User: Which surface of SWR1-complex protein 7 (SWC7) from Kluyveromyces lactis does this antibody Fv cover?

Target: MSTQNDSIALLLLQITLYHQQELAHADSSLSLDELLVEPIVDNTVVEKFTSHSMVQIYAPELAPLNIRSIKGLISDLFTNTNIQEPKNLITLANHYYSERLNYLQEEKIPELIQQMKDEYRKLAE

Starting Fv: VH: EVQLVESGGGLVQPGGSLRLSCAASGFTFSSYNMNWVRQAPGKGLEWVSYINTDSDHIWYADSVKGRFTISRDNAKNSLSLQMNSLRDEDTAVYYCARDSTKVTGQVYEWYGMDVWGQGTTVTVSS VL: DIQMTQSPSSVSASVGDRVTITCRASQGIRSWLAWYQQKPGKAPKFLIYKASSLQSGVPSRFSGSGSGTDFTLTISSLQPEDFATYYCQQLKKYPATFGGGTKVEIK

Here is the predicted structure of the unmutated complex.
Amino acid sequence: MSTQNDSIALLLLQITLYHQQELAHADSSLSLDELLVEPIVDNTVVEKFTSHSMVQIYAPELAPLNIRSIKGLISDLFTNTNIQEPKNLITLANHYYSERLNYLQEEKIPELIQQMKDEYRKLAE
Amino acid sequence: EVQLVESGGGLVQPGGSLRLSCAASGFTFSSYNMNWVRQAPGKGLEWVSYINTDSDHIWYADSVKGRFTISRDNAKNSLSLQMNSLRDEDTAVYYCARDSTKVTGQVYEWYGMDVWGQGTTVTVSS
Amino acid sequence: DIQMTQSPSSVSASVGDRVTITCRASQGIRSWLAWYQQKPGKAPKFLIYKASSLQSGVPSRFSGSGSGTDFTLTISSLQPEDFATYYCQQLKKYPATFGGGTKVEIK
């Protein structure tokens, strides 16, 4: 359950980060460095996140959230994520990416290998 | 073979409209951001418009903003440019171009346009 | 908007010559610069990204350098197929402006 929360957190951070990059590309008055710590969260971010298949399938309770609630989730990620680096969208996203990668390597892949071994044994019977 | 093919160019009077189309093949069109670039006769290249994979980020050059509309249909592998209120200065060859975007770490990087169509000619004449 | 100024506008050269083309940005673009080659009647061809990285399939006689505002494309030994117009493009901000082009002509 916590590993799915990490995947959903990563998704939200990735969508938000990408949005800031597009905005800074399009508007010379916007600084990406500033947006990385104080992101613009608008309906583009909200709609992309809440309509995403990962949210619809794995976190359907988040699909009806409004812009105020999504801003709150992002703020919670800044407040509650413990990392050594200065906090911004990139360092937070890297953190959740690493946590997801560690889960896959240490828990999920070994579990899938054991399931495949069990299914292969059934076919050999 | 990776390929982009533009169509819909032609002769039009000032104030008229045209719709350009770009058919993509040989790659997963829905995974790539796309651009329109134009080149007036004897002149250099001018970036016109950009659209990302999900159509939720769309940008225009100031010279065409409000008159041109970029769109894509990922199910049909097509990119479009609706051109309204055409002017003499819109006369150009219009290229459809595939964006080369890489993700390094969690950061998107725009490298340029790695696949181009042959172009379609738009002539706006009085 | 970021203006891109190419120089020279044209150069006459012979096969085997070393050709250097410059591109200057009106403000810092770090390394977010691409180079293209265009032959008459053809679409541009992608050569270099991130100022110095060669696109797959581009001959090693092409090289790019620079960062910030000043950039260079070099052809170390000009070949017959290299007579073309070359464009730089900045990818730091929209509009993703091109330089005015440099035409490389046979001497």
């Amino acid at each position: 359950m916590s590993t799915q929360n990490d995947s959903i957190a990563l998704l939200l951070l990735q969508i938000t980060l990408y949005h800031q990059q597009e905005l800074a590309h399009a508007d010379s008055s916007l600084s990406l460095d500033e947006l990385l710590v104080e992101p613009i969260v608008d309906n583009t971010v909200v709609e992309k996140f809440t309509s995403h298949s990962m949210v619809q399938i794995y976190a359907p309770e988040l699909a009806p959230l409004n812009i105020r609630s999504i801003k709150g989730l992002i703020s919670d990620l800044f407040t509650n994520t413990n990392i050594q680096e200065p906090k911004n969208l990139i360092t937070l996203a890297n953190h959740y990416y690493s946590e997801r990668l560690n889960y896959l390597q240490e828990e999920k892949i070994p579990e899938l290998i054991q399931q495949m071994k069990d299914e292969y044994r059934k076919l050999a019977e | 073979e990776v390929q982009l093919v533009e169509s819909g160019g032609g002769l039009v009077q000032p104030g008229g409209s045209l719709r350009l189309s770009c058919a993509a093949s040989g790659f997963t069109f829905s995974s790539y951001n796309m651009n329109w670039v134009r080149q007036a006769p004897g002149k250099g290249l001018e970036w016109v418009s950009y659209i990302n994979t999900d159509s939720d980020h769309i940008w225009y050059a100031d010279s065409v903003k409000g008159r041109f509309t970029i769109s894509r249909d990922n199910a049909k592998n097509s990119l479009s440019l609706q051109m309204n209120s055409l002017r003499d200065e819109d006369t150009a060859v219009y290229y459809c171009a595939r964006d080369s975007t890489k993700v390094t770490g969690q950061v998107y990087e725009w490298y340029g346009m790695d696949v181009w169509g042959q172009g379609t000619t738009v002539t706006v004449s009085s | 908007d970021i203006q891109m100024t190419q120089s020279p506008s044209s150069v006459s050269a012979s096969v085997g010559d070393r050709v250097t083309i410059t591109c200057r940005a009106s403000q810092g673009i770090r390394s977010w610069l691409a180079w293209y080659q265009q032959k008459p009647g053809k679409a541009p061809k992608f050569l270099i990204y991130k100022a110095s990285s060669l696109q797959s399939g581009v001959p090693s006689r092409f090289s790019g350098s620079g960062s910030g505002t000043d950039f260079t494309l070099t052809i170390s030994s000009l070949q017959p197929e290299d007579f073309a117009t070359y464009y730089c493009q900045q990818l730091k901000k929209y509009p993703a402006t091109f330089g005015g082009g440099t035409k490389v002509e046979i001497k």

Expert: A largely helical patch. VH meets the helix running from Gln14 to Ala26, along with Thr44, Lys48 and the stretch from Ile90 to Tyr97. VL sits around His25. Numbering is sequential along each chain, and residues without a VH or VL label belong to the target. All structures and outcomes here are computed predictions, not laboratory measurements.

User: Is VH Gln106 to Glu an upgrade?

Expert: No, it is predicted to be a large downgrade. This CDR-H3 glutamine hydrogen-bonds to Gln14 and rests against Ala93, Asn94 and Tyr97. The mutant cannot be placed reliably. Glutamate keeps the shape but trades a hydrogen-bond donor for a charge, which may be costly to bury.

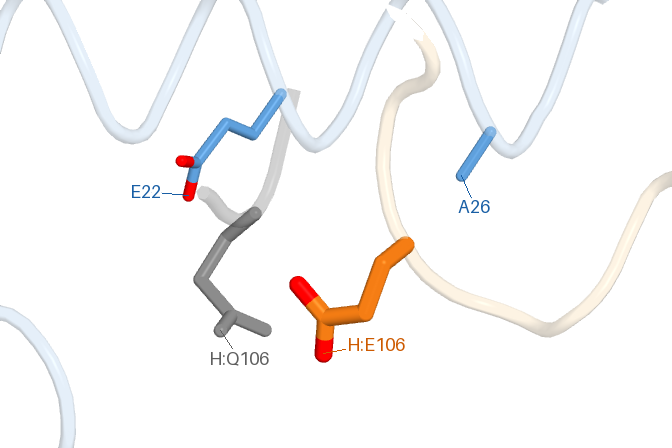
VH Gln106 to Glu, with the old binder overlaid on the new pose: old side chain gray, new one orange, target Glu22 and Ala26 blue. Only one of the repeated predictions is pictured each time, with dashes for its possible hydrogen bonds; the discussion ignores those that don't recur across predictions.

User: Would the Fv bind better or worse after VH Asp56 to Ile?

Expert: Worse, according to the prediction. Isoleucine touches Thr44 and Lys48 from CDR-H2, but cannot replace the aspartate's salt bridge to Lys48, the likely cause. VH Asn52 also loses its hydrogen bond to Tyr18.

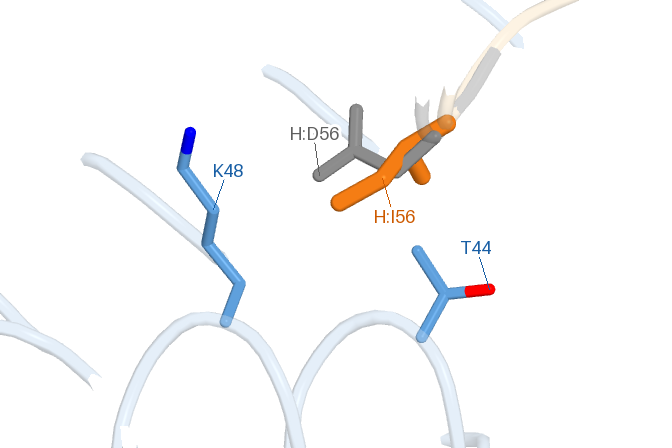
VH Asp56 to Ile, beside target Thr44 and Lys48.

User: Does VH Gln106 to Met raise, lower or preserve binding?

Expert: It lowers predicted binding sharply, leaving no dependable pose. Methionine has similar reach but lacks the amide that bonds to Gln14, suggesting that filling the space is not enough.

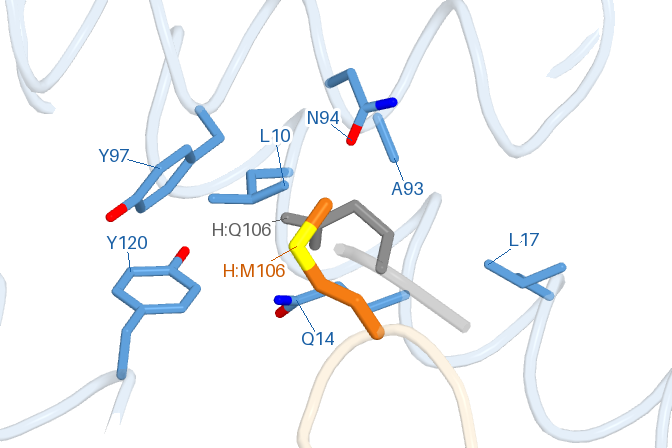
VH Gln106 to Met, with target Gln14, Ala93, Asn94 and Tyr97.

User: Could VL Lys93 to Arg boost binding?

Expert: Yes, a boost is expected. The CDR-L3 lysine only grazes the target, whereas arginine hydrogen-bonds to the Ala24 backbone and lies against Ser28. Its broad guanidinium group probably reaches that backbone more readily. This mutant becomes the current lead.

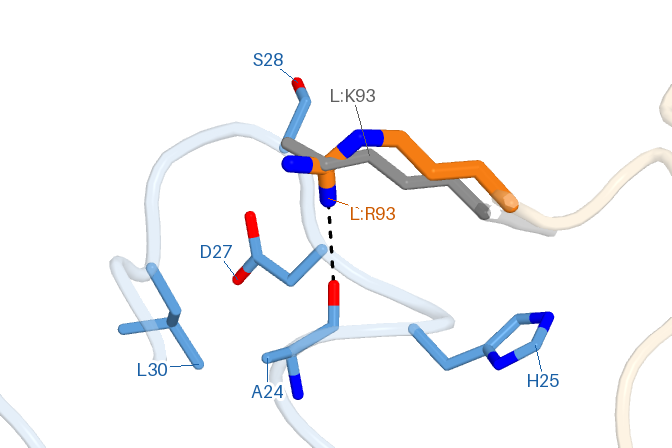
VL Lys93 to Arg, near target Ala24, His25 and Ser28.

User: Does the VH Val107 to Ser mutant gain or lose affinity against the current lead?

Expert: It loses a great deal of predicted affinity. Valine sits against Ile90, and with serine the binding arrangement becomes uncertain. A small polar side chain is presumably a poor partner for that hydrophobic spot.

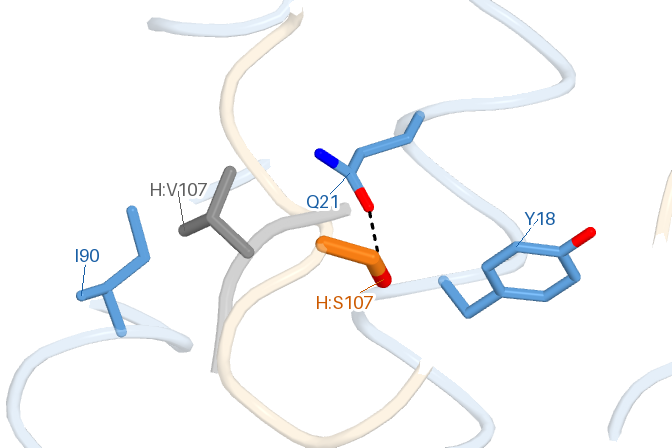
VH Val107 to Ser, with target Tyr18, Gln21 and Ile90.

User: Does VL Tyr94 to His reduce affinity?

Expert: Yes, modelled affinity falls steeply. The tyrosine lies against His25 and Ala26, with a backbone-to-backbone hydrogen bond to His25. The smaller, more polar histidine may fail to support this arrangement, though there is no trustworthy pose to check.

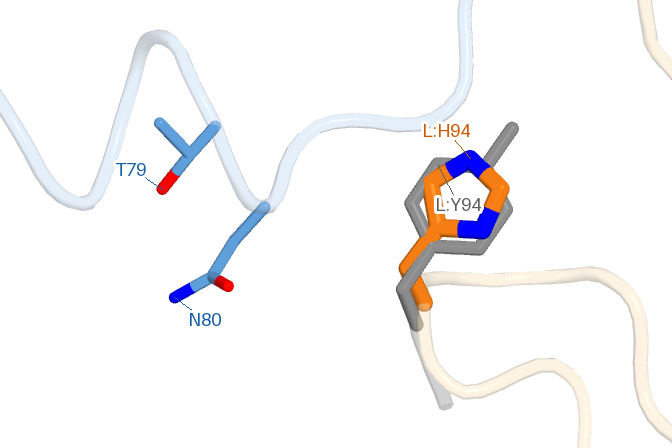
VL Tyr94 to His, with the old binder overlaid on the new pose and target Thr79 and Asn80 drawn.

User: Is VH Val107 to Leu with VL Ala96 to Tyr an upgrade?

Expert: Yes, a slight predicted upgrade. Leucine keeps the Ile90 contact and extends to Leu17 and Gln21. The tyrosine touches and hydrogen-bonds to His25, where alanine makes no lasting contact. Either larger side chain could be responsible, and neighboring contacts also shift. Both mutations join the current lead.

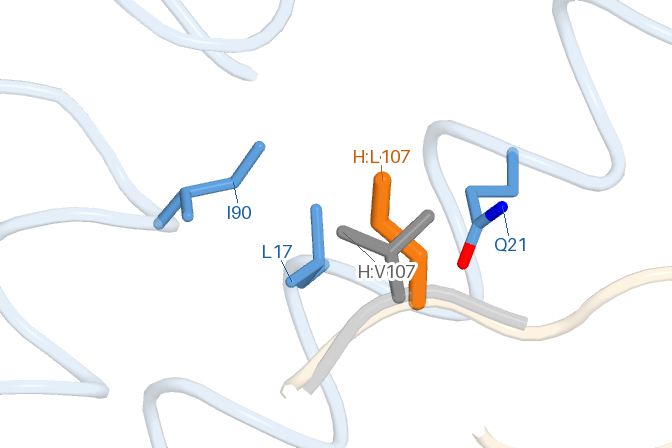
VH Val107 to Leu, among target Leu17, Gln21 and Ile90.

User: Would binding be better or worse after VH Trp59 to Tyr and VL Lys92 to His?

Expert: Better, as modelled, so both carry forward. The contacts do not show why: either ring at VH 59 meets Ala26, and either residue at VL 92 bonds to His25 through its own backbone. Neither mutation can be credited alone.

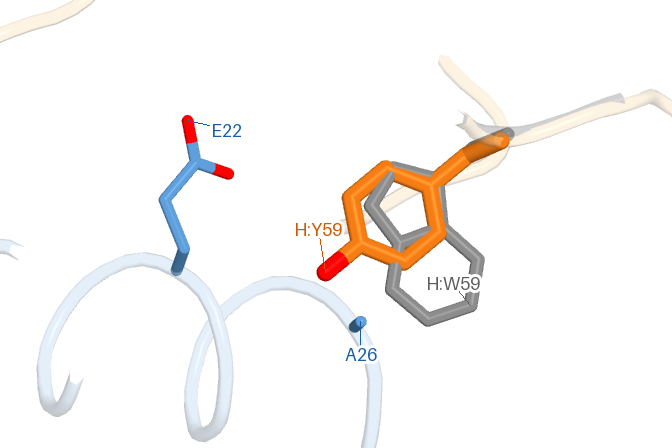
VH Trp59 to Tyr, beside target Glu22 and Ala26.

User: Do VH His57 to Ser and VH Tyr108 to Ile together raise, lower or preserve binding?

Expert: They roughly preserve predicted binding. Serine gives up histidine's hydrogen bond to His19 and its packing against His19 and Glu22. Isoleucine retains the Tyr18 contact and the backbone bond to Gln21, and adds packing against Gln21. Gains in CDR-H3 may offset losses in CDR-H2. The current lead stays.

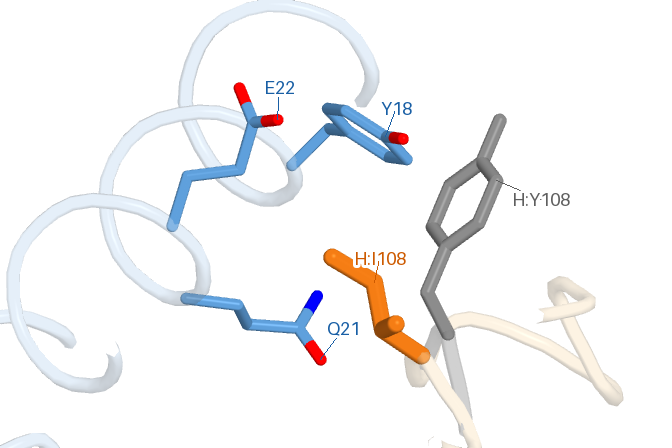
VH Tyr108 to Ile, with target Tyr18, Gln21 and Glu22.

User: Could VH Trp110 to Thr with VL His92 to Lys boost binding?

Expert: No, a severe reduction is expected, and the mutant has no convincing placement. The tryptophan spans Tyr18, Gln21, Glu22 and His25, far more than threonine could cover. That is a plausible cause, but the VL mutation may contribute.

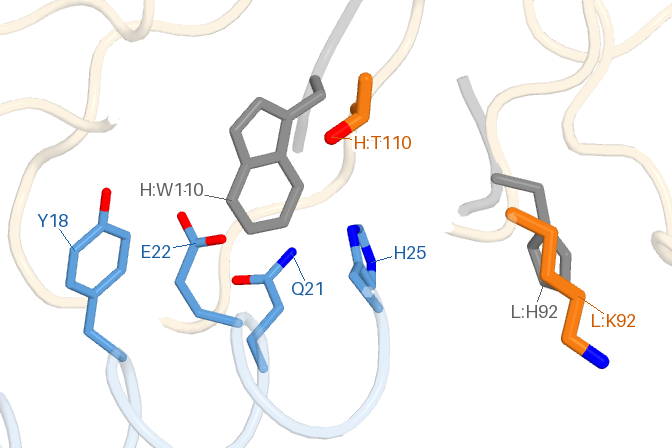
VH Trp110 to Thr and VL His92 to Lys, with target Tyr18, Gln21, Glu22 and His25.

User: Does combining VH Gln106 to Glu with VL His92 to Lys gain or lose affinity?

Expert: It loses heavily in computed affinity. Glutamate lies against Ala93, Asn94 and Tyr97 but lacks the hydrogen bond to Gln14, while VL 92 keeps its backbone bond to His25. Since glutamate also fares badly on its own, it is the likelier cause.

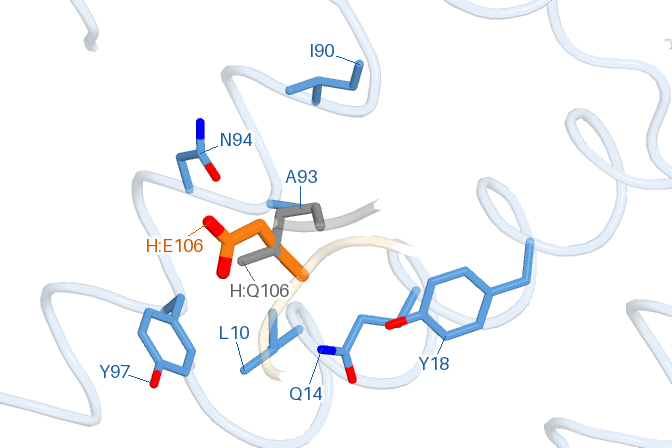
VH Gln106 to Glu, near target Gln14, Ala93, Asn94 and Tyr97.

User: Does VL Leu91 to Ser reduce affinity?

Expert: No, predicted affinity stays about level. This position bonds to His25 through its backbone, which serine can do too. A few other contacts disappear at no evident cost, including the VL Tyr96 hydrogen bond to His25. The current lead keeps leucine.

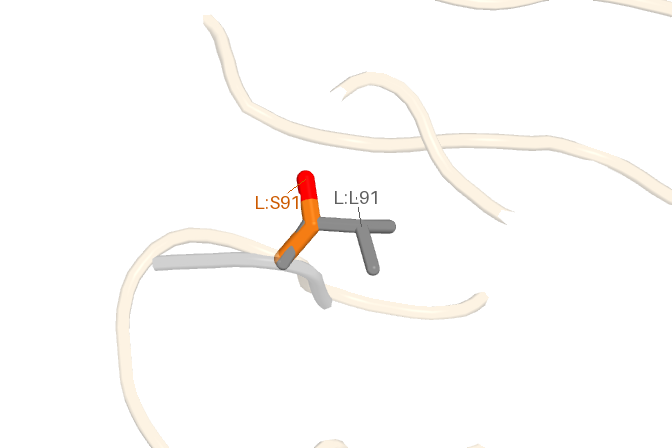
VL Leu91 to Ser, with no target residue near enough to draw.

User: Is VH Tyr59 to Glu with VL His92 to Lys an upgrade?

Expert: No, the prediction is a major downgrade with no reliable pose. Glutamate removes the ring resting on Ala26 and may be repelled by nearby Glu22. Its effect cannot be separated from that of the VL mutation.

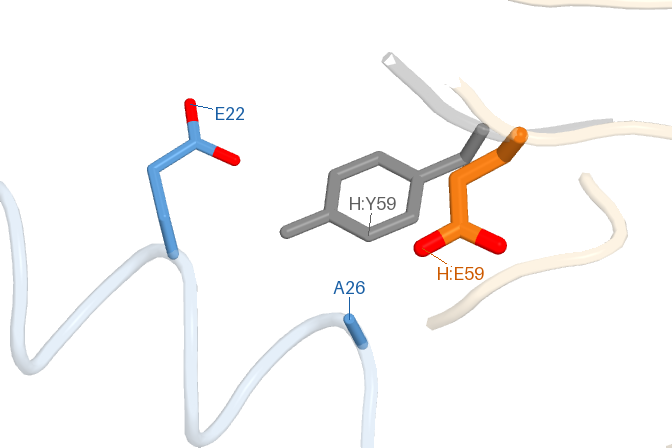
VH Tyr59 to Glu, beside target Glu22 and Ala26.

User: Would the Fv bind better or worse after VH His57 to Tyr and VL Leu91 to Ser?

Expert: Better, by the prediction. Tyrosine keeps the His19 hydrogen bond and Glu22 contact while also reaching Tyr18 and Thr44, although its CDR-H2 neighbors lose some contacts. Serine retains the backbone bond to His25 and is neutral alone, so the larger ring probably supplies the gain. Both enter the current lead.

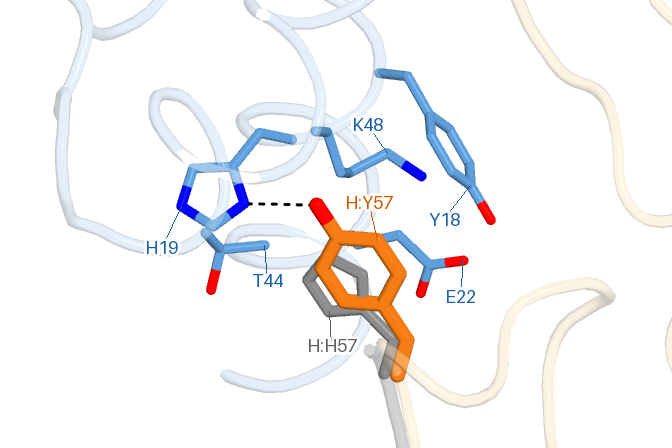
VH His57 to Tyr, among target Tyr18, His19, Glu22, Thr44 and Lys48.

User: Does VL Tyr96 to Lys raise, lower or preserve binding?

Expert: It preserves modelled binding. In the current lead this tyrosine only brushes His25, and lysine does the same, which may explain the tolerance. The mutation is not kept.

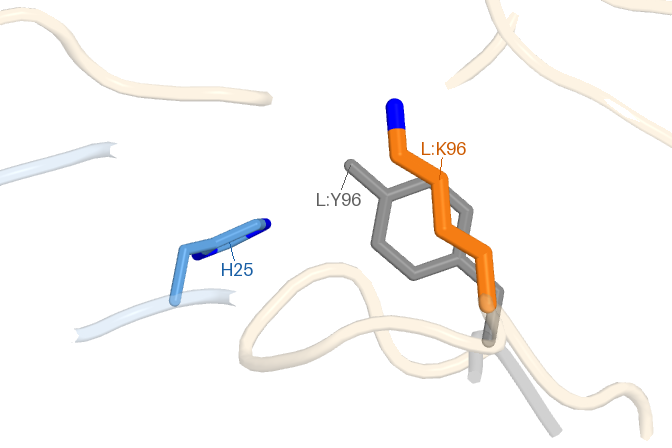
VL Tyr96 to Lys, near target His25.

User: Which design ranks highest, and what does this target want from a binder?

Expert: The best carries VH Tyr57, Tyr59 and Leu107 with VL Ser91, His92, Arg93 and Tyr96. It has a confidently modelled interface and is predicted to bind far better than the start.

Its sequence: VH: EVQLVESGGGLVQPGGSLRLSCAASGFTFSSYNMNWVRQAPGKGLEWVSYINTDSDYIYYADSVKGRFTISRDNAKNSLSLQMNSLRDEDTAVYYCARDSTKVTGQLYEWYGMDVWGQGTTVTVSS VL: DIQMTQSPSSVSASVGDRVTITCRASQGIRSWLAWYQQKPGKAPKFLIYKASSLQSGVPSRFSGSGSGTDFTLTISSLQPEDFATYYCQQSHRYPYTFGGGTKVEIK

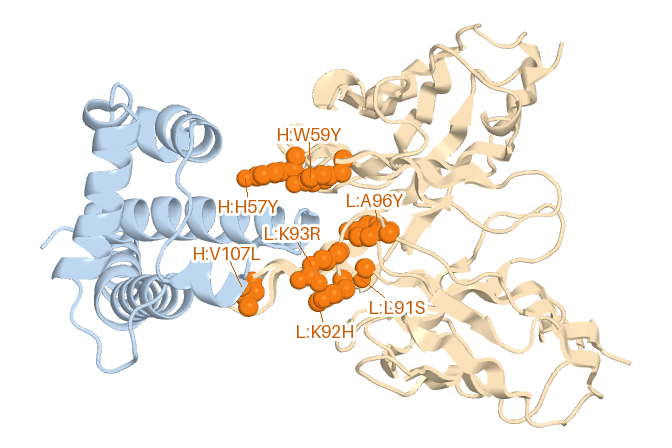
The whole final complex, with the target pale blue, the binder pale orange and side chains that differ from the start as orange spheres.

In CDR-H3, the predictions favor a neutral amide at VH 106 facing Gln14, a hydrophobic side chain at VH 107 against Ile90, and probably tryptophan at VH 110 across the central helix. In CDR-H2, they favor aspartate at VH 56, which pairs with Lys48 alongside VH Asp54, tyrosine at VH 57, and probably an aromatic ring at VH 59 over Ala26. Around His25, they favor VL Arg93 and VL Tyr94, while VL 91 and VL 96 tolerate the alternatives tried.

They argue against glutamate or methionine at VH 106, serine at VH 107, isoleucine at VH 56 and histidine at VL 94. Threonine at VH 110 and glutamate at VH 59 also look best avoided, though that evidence comes only from paired mutations.